# Shaping a minibinder against a bacterial SprT-like protein

Our target was a bacterial SprT-like domain-containing protein, or possibly one domain of it: MKPTQETYSALQTAYEHFNLELFGGALPECLITLQRKEKRVLGYFGSNRFEEIGSGQRTDEIAMNPQHFKSREMMETLSTLAHEMAHQWQAHFGTPSRKAYHNGEWADKMESIGLMPSNTGEPGGNRTGQQMTHYIVPGGLFERVCMGLLSGGFKLVWGEIVAELEGGQGGGNRGGNGKRKATRVKFTCPACGANAWGKPDLKLICGGCLVPMETET

Our starting point was a 68-residue minibinder: MITLNAKAERYYEVNDENQYSIAYADTFEEAEEFGEEFAEDDGDHYFIIEITAEEAADAPGVVLEEIQ

Predicted starting complex, target first:
């Protein structure tokens, strides 16, 4: 039993499988890391985060949070890897946004591989924004490709022991969806009639018309 | 992770019609840029809300840091 070898070999196997089957083999090699700094983060992508000693050649990072390996279904955990690979794809072949904003290009790529972007993790959420997650499209490409990997005996066998008293699902892990409050009032744009709901004392500006929203008492 | 300038005079939240947060920003111009990007990509209206530093710091995934 060699936990280091087992863990990184499994991650590399999954990466190569998804690169071939979801990304046409187009993604460059990257360094997969285990990152535990934020309990609520499932993974992340970092462009050009590592440098080969001597040559100075750089490579990307895909970080996976092992705190979630035990509590999530294996297919869901592997979907996090594919999610970060979509960011890797965009960094090399597309036009990423900034400050963690997930744009329409990224969203389209996620859909093309069978992962539906959703800020809630469920149908009906936003496709774009700073705080995004996804759900696996039933019968979609990711599900089929991932089941092929799993049926071959793939296992991610090591996960971090995490105290369950932490609740597990802090605000950061949920894809950054906005808050809904029962005590909200309706605001209406006087120019276009668009509606929004929020706290009574908000200063709302309609994005399409750039005018203050008005509330009805 | 969304890093905003801790010394900003004002903070903004960009929302959709369903009260979901689209983006956080520390200038109005950047809030507009995010809202315009959202509208272009999803074809939906957005709203810009002025928020306090405390509200920004409490938002999921947001940190306030001094920008070097």
């Amino acid at each position: 039993m060699k936990p280091t070898q087992e863990t990184y070999s499994a991650l590399q196997t999954a990466y190569e499988h998804f690169n071939l089957e979801l990304f046409g083999g187009a993604l460059p090699e990257c360094l997969i890391t285990l990152q535990r700094k934020e309990k609520r983060v499932l993974g992340y992508f970092g462009s050009n985060r590592f440098e080969e000693i001597g040559s100075g050649q750089r490579t990307d990072e895909i970080a996976m949070n092992p705190q979630h390996f035990k509590s999530r279904e294996m297919m869901e955990t592997l979907s996090t890897l594919a999610h970060e690979m979509a960011h890797q794809w965009q960094a090399h072949f597309g036009t990423p946004s900034r400050k963690a904003y997930h744009n329409g290009e990224w969203a389209d790529k996620m859909e093309s591989i069978g992962l539906m972007p959703s800020n809630t993790g469920e149908p009906g959420g936003n496709r774009t924004g700073q705080q995004m997650t996804h759900y696996i499209v039933p019968g979609g490409l990711f599900e089929r490709v991932c089941m092929g990997l799993l049926s071959g005996g793939f296992k991610l066998v090591w996960g971090e022991i995490v105290a369950e008293l932490e609740g597990g699902q802090g605000g950061g892990n949920r894809g950054g969806n906005g808050k809904r409050k029962a005590t909200r009032v309706k605001f209406t744009c006087p120019a276009c009639g668009a509606n929004a709901w929020g706290k009574p004392d908000l200063k709302l500006i309609c994005g399409g018309c750039l005018v203050p929203m008005e509330t009805e008492t | 992770m969304i890093t905003l300038n801790a010394k900003a005079e004002r903070y903004y939240e960009v929302n959709d019609e369903n009260q979901y947060s689209i983006a956080y920003a520390d200038t109005f111009e950047e809030a507009e840029e995010f809202g315009e990007e959202f509208a272009e990509d999803d074809g939906d209206h957005y709203f810009i809300i002025e928020i306090t530093a405390e509200e920004a710091a409490d938002a999921p995934g947001v940190v306030l840091e001094e920008i070097q």

The site consisted mostly of loops. The binder's first helix lay against target R98, K99 and Y101 and reached across to N126, R127 and T128. Its third strand paired with the backbone of target Q130, and a nearby binder loop met target W197. All the structures and effects here came from a structural model, so they are plausible predictions that no experiment has checked.

Each step made one or more swaps in the template, the best design up to that point, and was judged against it. Swaps always refer to the binder, and residues numbered above 68 belong to the target.

## The first helix and its neighbours

We begin with F34Y, in the first helix, where the phenylalanine rested against target R98 and Y101. Predicted binding was reduced. The variant could not be placed reliably, so we can only infer that the added hydroxyl was poorly accommodated.

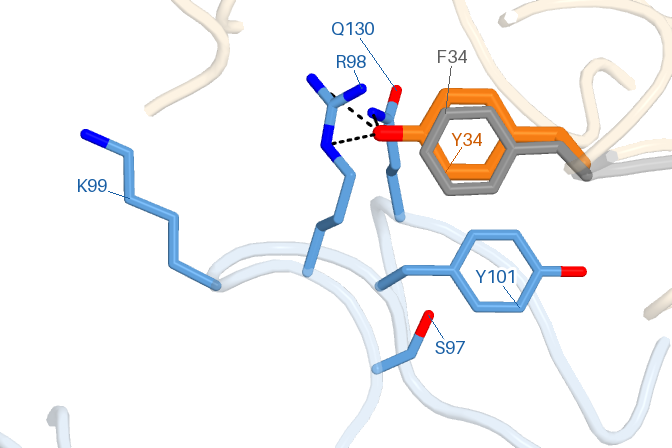
F34Y near target R98 and Y101, with the old side chain gray, the new one orange and target residues blue. In every panel, a dashed line is a polar contact in that particular model; the description keeps to bonds found in a majority of the models.

The next step was A23L/F34K/Y46Q. A23, on the third strand, touched target Y101 and Q130, F34 touched R98 and Y101, and loop residue Y46 had no lasting partner. Predicted binding fell sharply, and no convincing complex emerged. Crowding at 23 and a positive charge beside R98 were both plausible causes, though this step could not separate them.

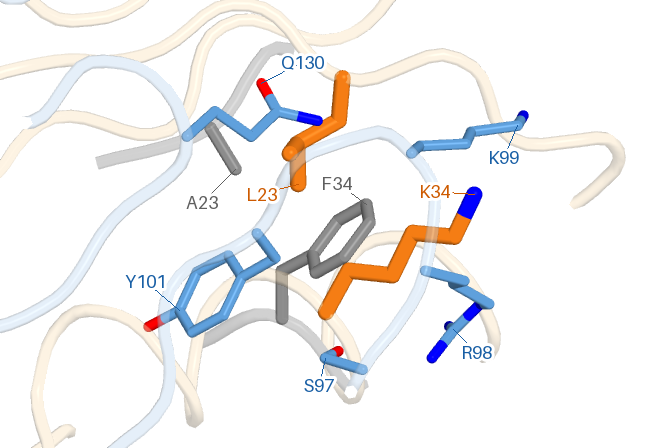
F34K and A23L, overlaid on the template's pose, near target R98, Y101 and Q130.

S21A changed a loop serine that made no consistent contact with the target. Predicted binding was essentially unchanged, and the template stayed. The binder shifted, but alanine found no partner either, suggesting that the hydroxyl mattered little.

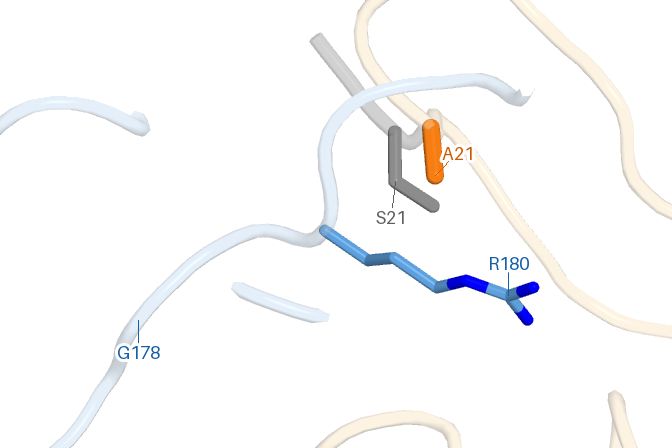
S21A with target G178 and R180.

Back on the helix, F38Y replaced a residue that leaned on target N126 and made a backbone hydrogen bond to Y101. Expected affinity held about level, so the swap was not kept. Tyrosine still met N126, without the bond to Y101. Elsewhere, binder E55 gained packing against K199 and I2 lost it against Q131. Either ring apparently served here.

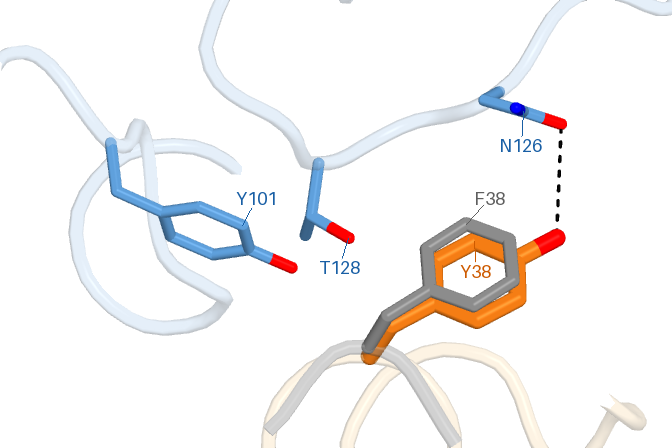
F38Y beside target Y101, N126 and T128.

## The loops and the Y101 patch

Q19D altered the loop glutamine lying against target W197. Predicted binding was improved, and this became the template. In a shifted pose, aspartate retained W197 and formed a salt bridge with target R184, while binder D42 settled against R127. Pairing an acid with that arginine probably accounted for the gain.

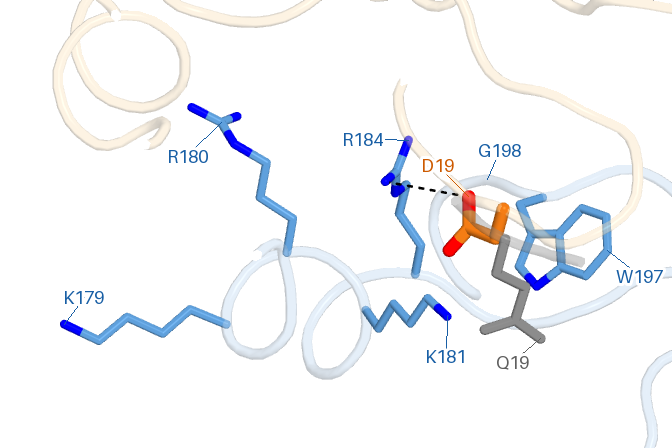
Q19D among target R180, K181, R184 and W197.

Then came D26F/D42S/A59S. Loop residue D26 had a salt bridge to target K99, helix residue D42 packed and hydrogen-bonded with R127 and T128, and loop residue A59 grazed R180. The combination was expected to reduce affinity. The binder moved: F26 only brushed K99, S42 lost steady contact, and S59 skimmed K181. Binder D41 exchanged its bond to G104 for a salt bridge with R127. Removing acids from a basic surface was the likely cost, although no single swap could be blamed.

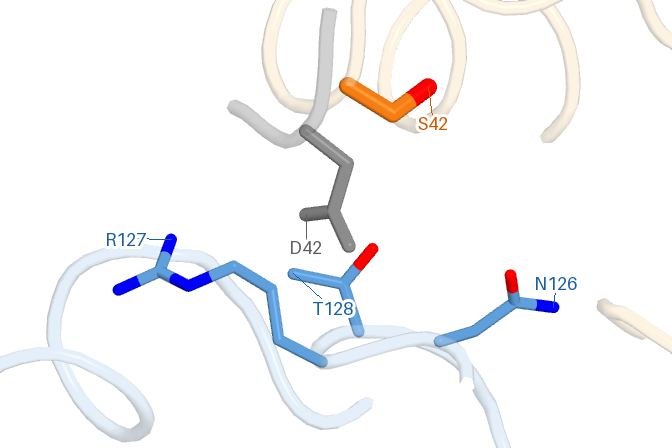
D42S beside target N126, R127 and T128.

N18S/F34G/A56S changed the ring lying on target R98 and Y101, along with two fringe residues: N18, in a loop near W197, and A56, in the second helix near R180. Predicted binding was greatly reduced, with no dependable placement. Glycine removes the side chain and tends to loosen helices, making F34G the leading suspect among the three.

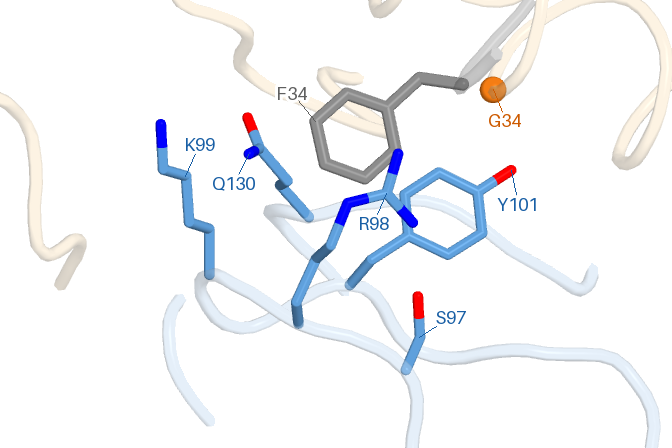
F34G, superimposed on the template's pose, near target R98 and Y101.

On the third strand, I22T replaced an isoleucine that touched target Y101 and shared a backbone hydrogen bond with Q130. Modelled affinity dropped. Threonine preserved the bond but lost Y101, probably because it offered less nonpolar surface. Binder E37 gained a hydrogen bond to S97, while D42 stopped packing against R127.

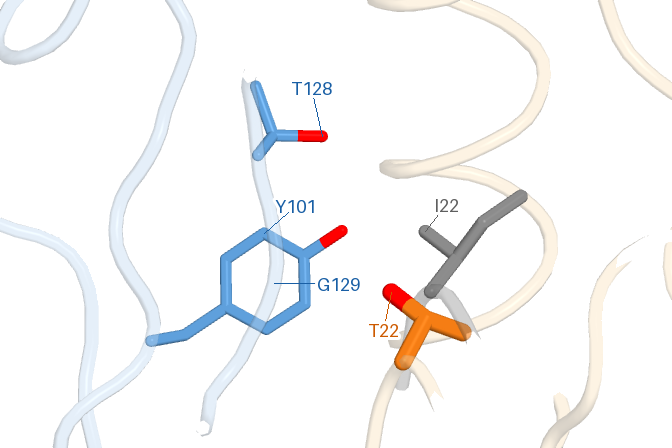
I22T with target Y101, T128 and G129.

Next door, A23T changed the alanine tucked against target Y101 and Q130. The predicted loss of binding was large, and the binder's position became uncertain. A branched, polar side chain may not have fitted a space suited to a methyl group, consistent with the earlier variant containing leucine there.

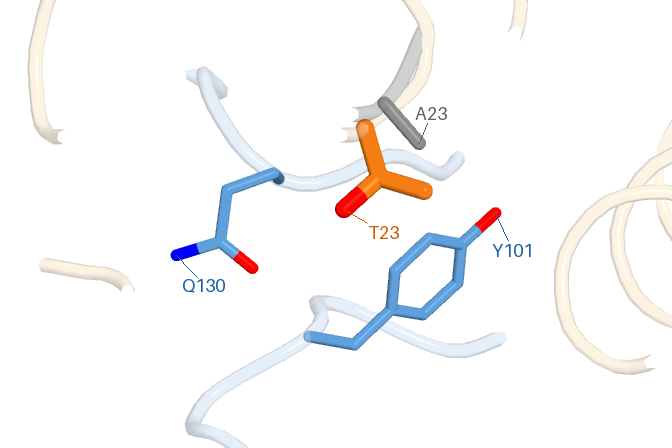
A23T beside target Y101 and Q130.

## The two helices and the third strand

D58Q, in the second helix, replaced an aspartate in glancing contact with target R180. This swap was expected to enhance affinity, and it joined Q19D in the template. Glutamine had no regular target partner, and binder F47 lost its contact with N195, so the contacts did not explain the gain.

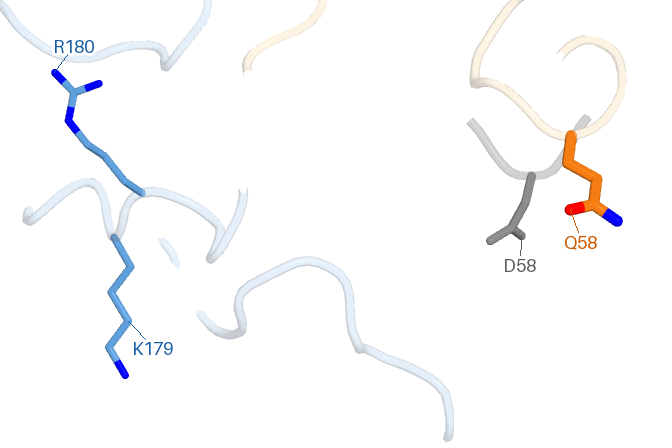
D58Q near target K179 and R180.

D19G/F34L/P60D followed. In this template D19 only just reached target R184, F34 lay on R98 and Y101, and loop residue P60 made a backbone hydrogen bond to Q131. Predicted binding declined steeply. G19 brushed R180 and W197, L34 held only Y101, and D60 kept its bond while adding a salt bridge to target R40. Binder D26 and E30 both lost their bridges to K99, and D42 its bond to the R127 backbone. Those losses seemingly outweighed the new charge pair.

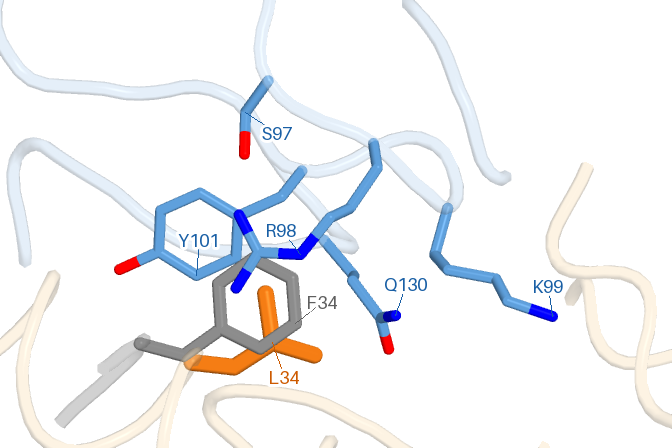
F34L with target R98, K99 and Y101.

E33Q took the charge off a first-helix glutamate that formed a salt bridge with target R98. It made no appreciable difference to predicted binding and was not retained. Glutamine hydrogen-bonded to the same arginine, suggesting that a neutral polar partner was enough.

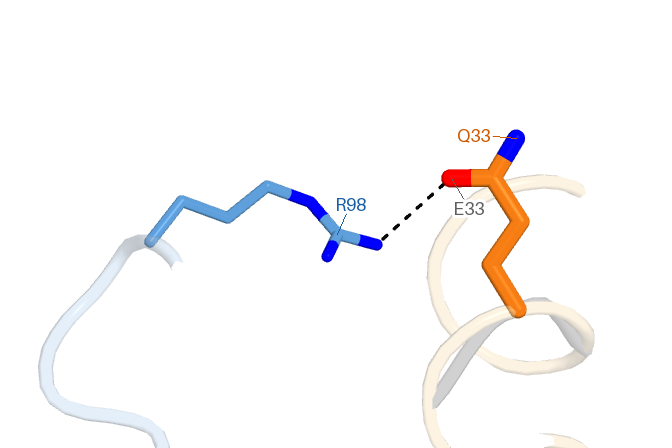
E33Q beside target R98, with the template overlaid on the new pose.

I22M returned to the strand isoleucine that met target Y101 and the Q130 backbone. Predicted binding was reduced. Like threonine, methionine kept the backbone bond and lost Y101. Binder E17 and Y20 picked up contacts with N195 and N119, and D42 traded its packing and backbone bond with R127 for a salt bridge. Being nonpolar was apparently insufficient without isoleucine's shape.

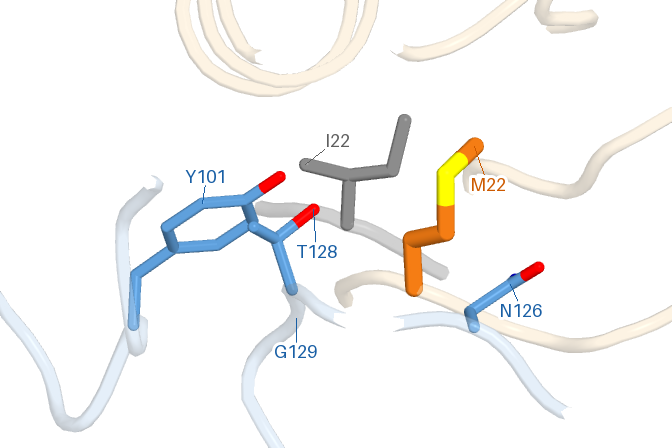
I22M among target Y101, N126, T128 and G129.

F34Y was then made in the current template, where phenylalanine still contacted target R98 and Y101. Expected affinity was much lower. Tyrosine retained both partners, while binder D26 lost its bridge to K99, D42 gained one to R127, and F47 met N195. These changes did not readily explain so large a loss, but the hydroxyl had now been disfavored in two backgrounds.

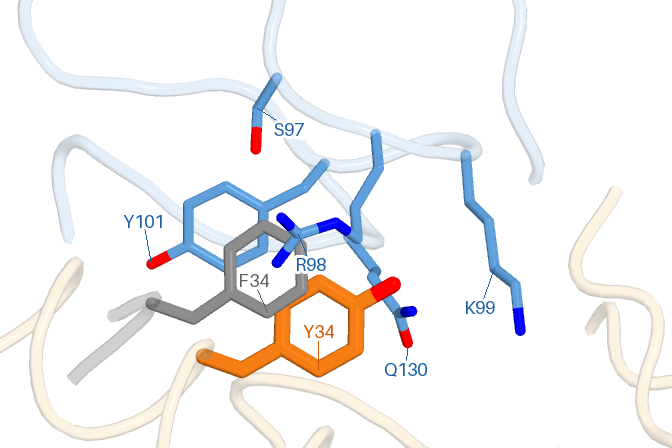
F34Y near target R98, K99 and Y101.

F34L, now on its own, put an aliphatic side chain in place of the ring touching target R98 and Y101. It strongly reduced predicted binding. Leucine reached only Y101, binder A23 lost that tyrosine, and the D26 and E30 bridges to K99 disappeared. The flat ring probably helped seat this whole patch, and its loss could have explained much of the D19G/F34L/P60D result.

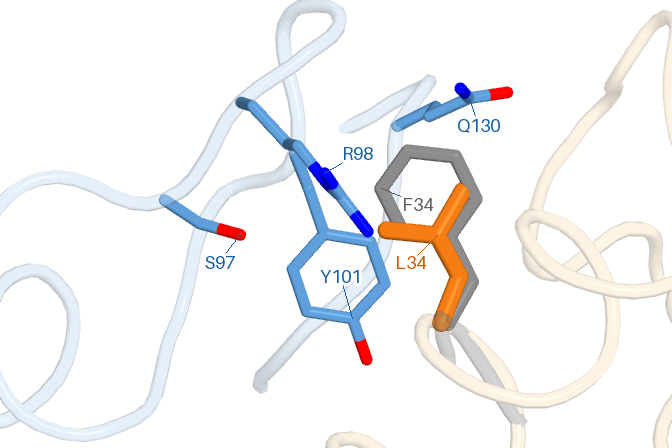
F34L near target R98 and Y101, with the template superimposed on the new pose.

F34A trimmed the same partner of target R98 and Y101 to a methyl group. Predicted binding was far weaker, and no trustworthy arrangement was found. Alanine was presumably too short to span the two residues.

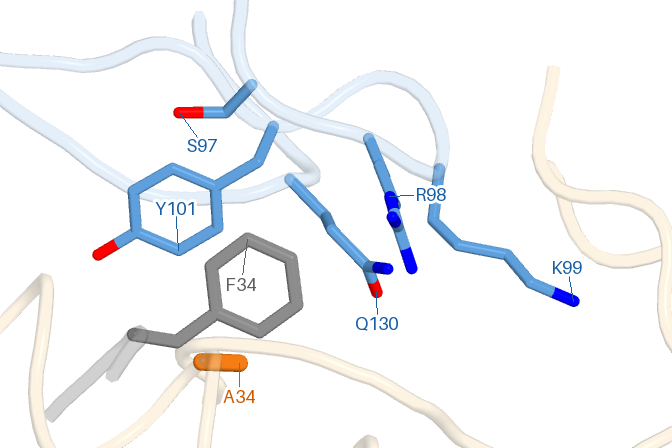
F34A with target R98, K99 and Y101.

## The W197 patch and the backbone contacts

N15I/E17K/I49V changed N15 and I49, on the second and fourth strands, neither in steady contact with the target, and loop residue E17, which grazed target W197. Together the swaps improved predicted binding, and all three entered the template. I15 now lay against W197, as did binder F47. K17 lightly touched K186 and W197, V49 brushed R184 and W197, and D42 gained a bond to the T128 backbone. More nonpolar cover for the tryptophan was a likely reason, though no swap was tested alone.

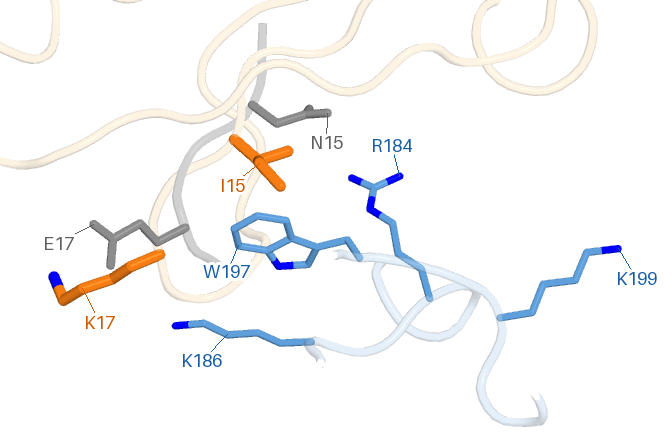
E17K and N15I near target R184, K186 and W197.

In Y24Q/E37F/P60N, strand residue Y24 had made a backbone hydrogen bond to target Q130, helix residue E37 had touched Y101, and P60 had bonded to Q131 while resting on G178. The set was expected to reduce affinity severely. With no reliable complex to inspect, the cause stayed open; crowding near Y101 or disturbed backbone pairing could have contributed.

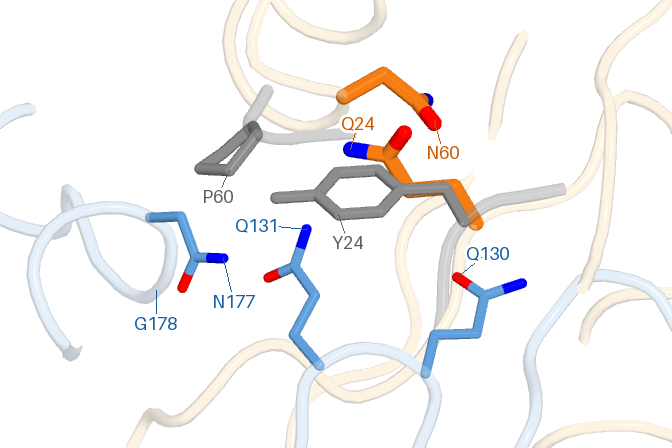
P60N and Y24Q, overlaid on the template's pose, near target Q130, Q131 and G178.

## The whole interface

The best design carried N15I/E17K/Q19D/I49V/D58Q, with a confidently modelled interface and predicted binding far above the start. Its sequence was: MITLNAKAERYYEVIDKNDYSIAYADTFEEAEEFGEEFAEDDGDHYFIVEITAEEAAQAPGVVLEEIQ

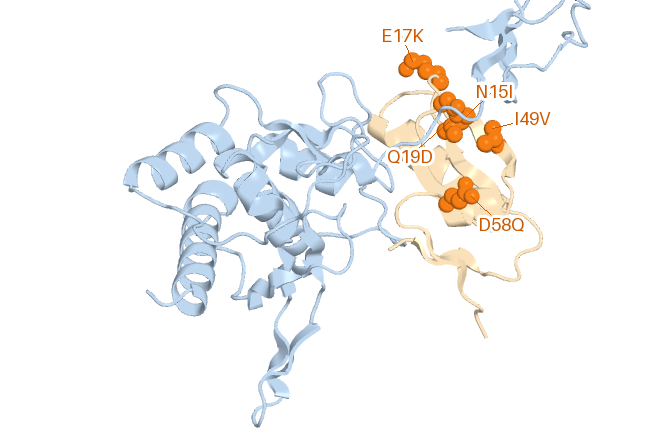
The final complex, with the target pale blue, the binder pale orange and side chains that differ from the start as orange spheres.

So what did this target want? Around target R98 and Y101, the predictions favored a precise nonpolar fit: phenylalanine at binder position 34, isoleucine at 22 and a small alanine at 23, supported by backbone bonds to Q130 and Q131. At target W197, they favored a design with hydrophobic cover from I15 and F47.

Acids complemented the surrounding basic loops, with binder D19 facing R184, E30 facing R98 and K99, and D42 meeting R127 and T128. There was some freedom at binder positions 21, 33 and 38, where conservative swaps left predicted binding about the same. The predictions argued against replacing F34, even with tyrosine, enlarging A23 or reshaping I22, and, less conclusively, against giving up the acids at 26 and 42.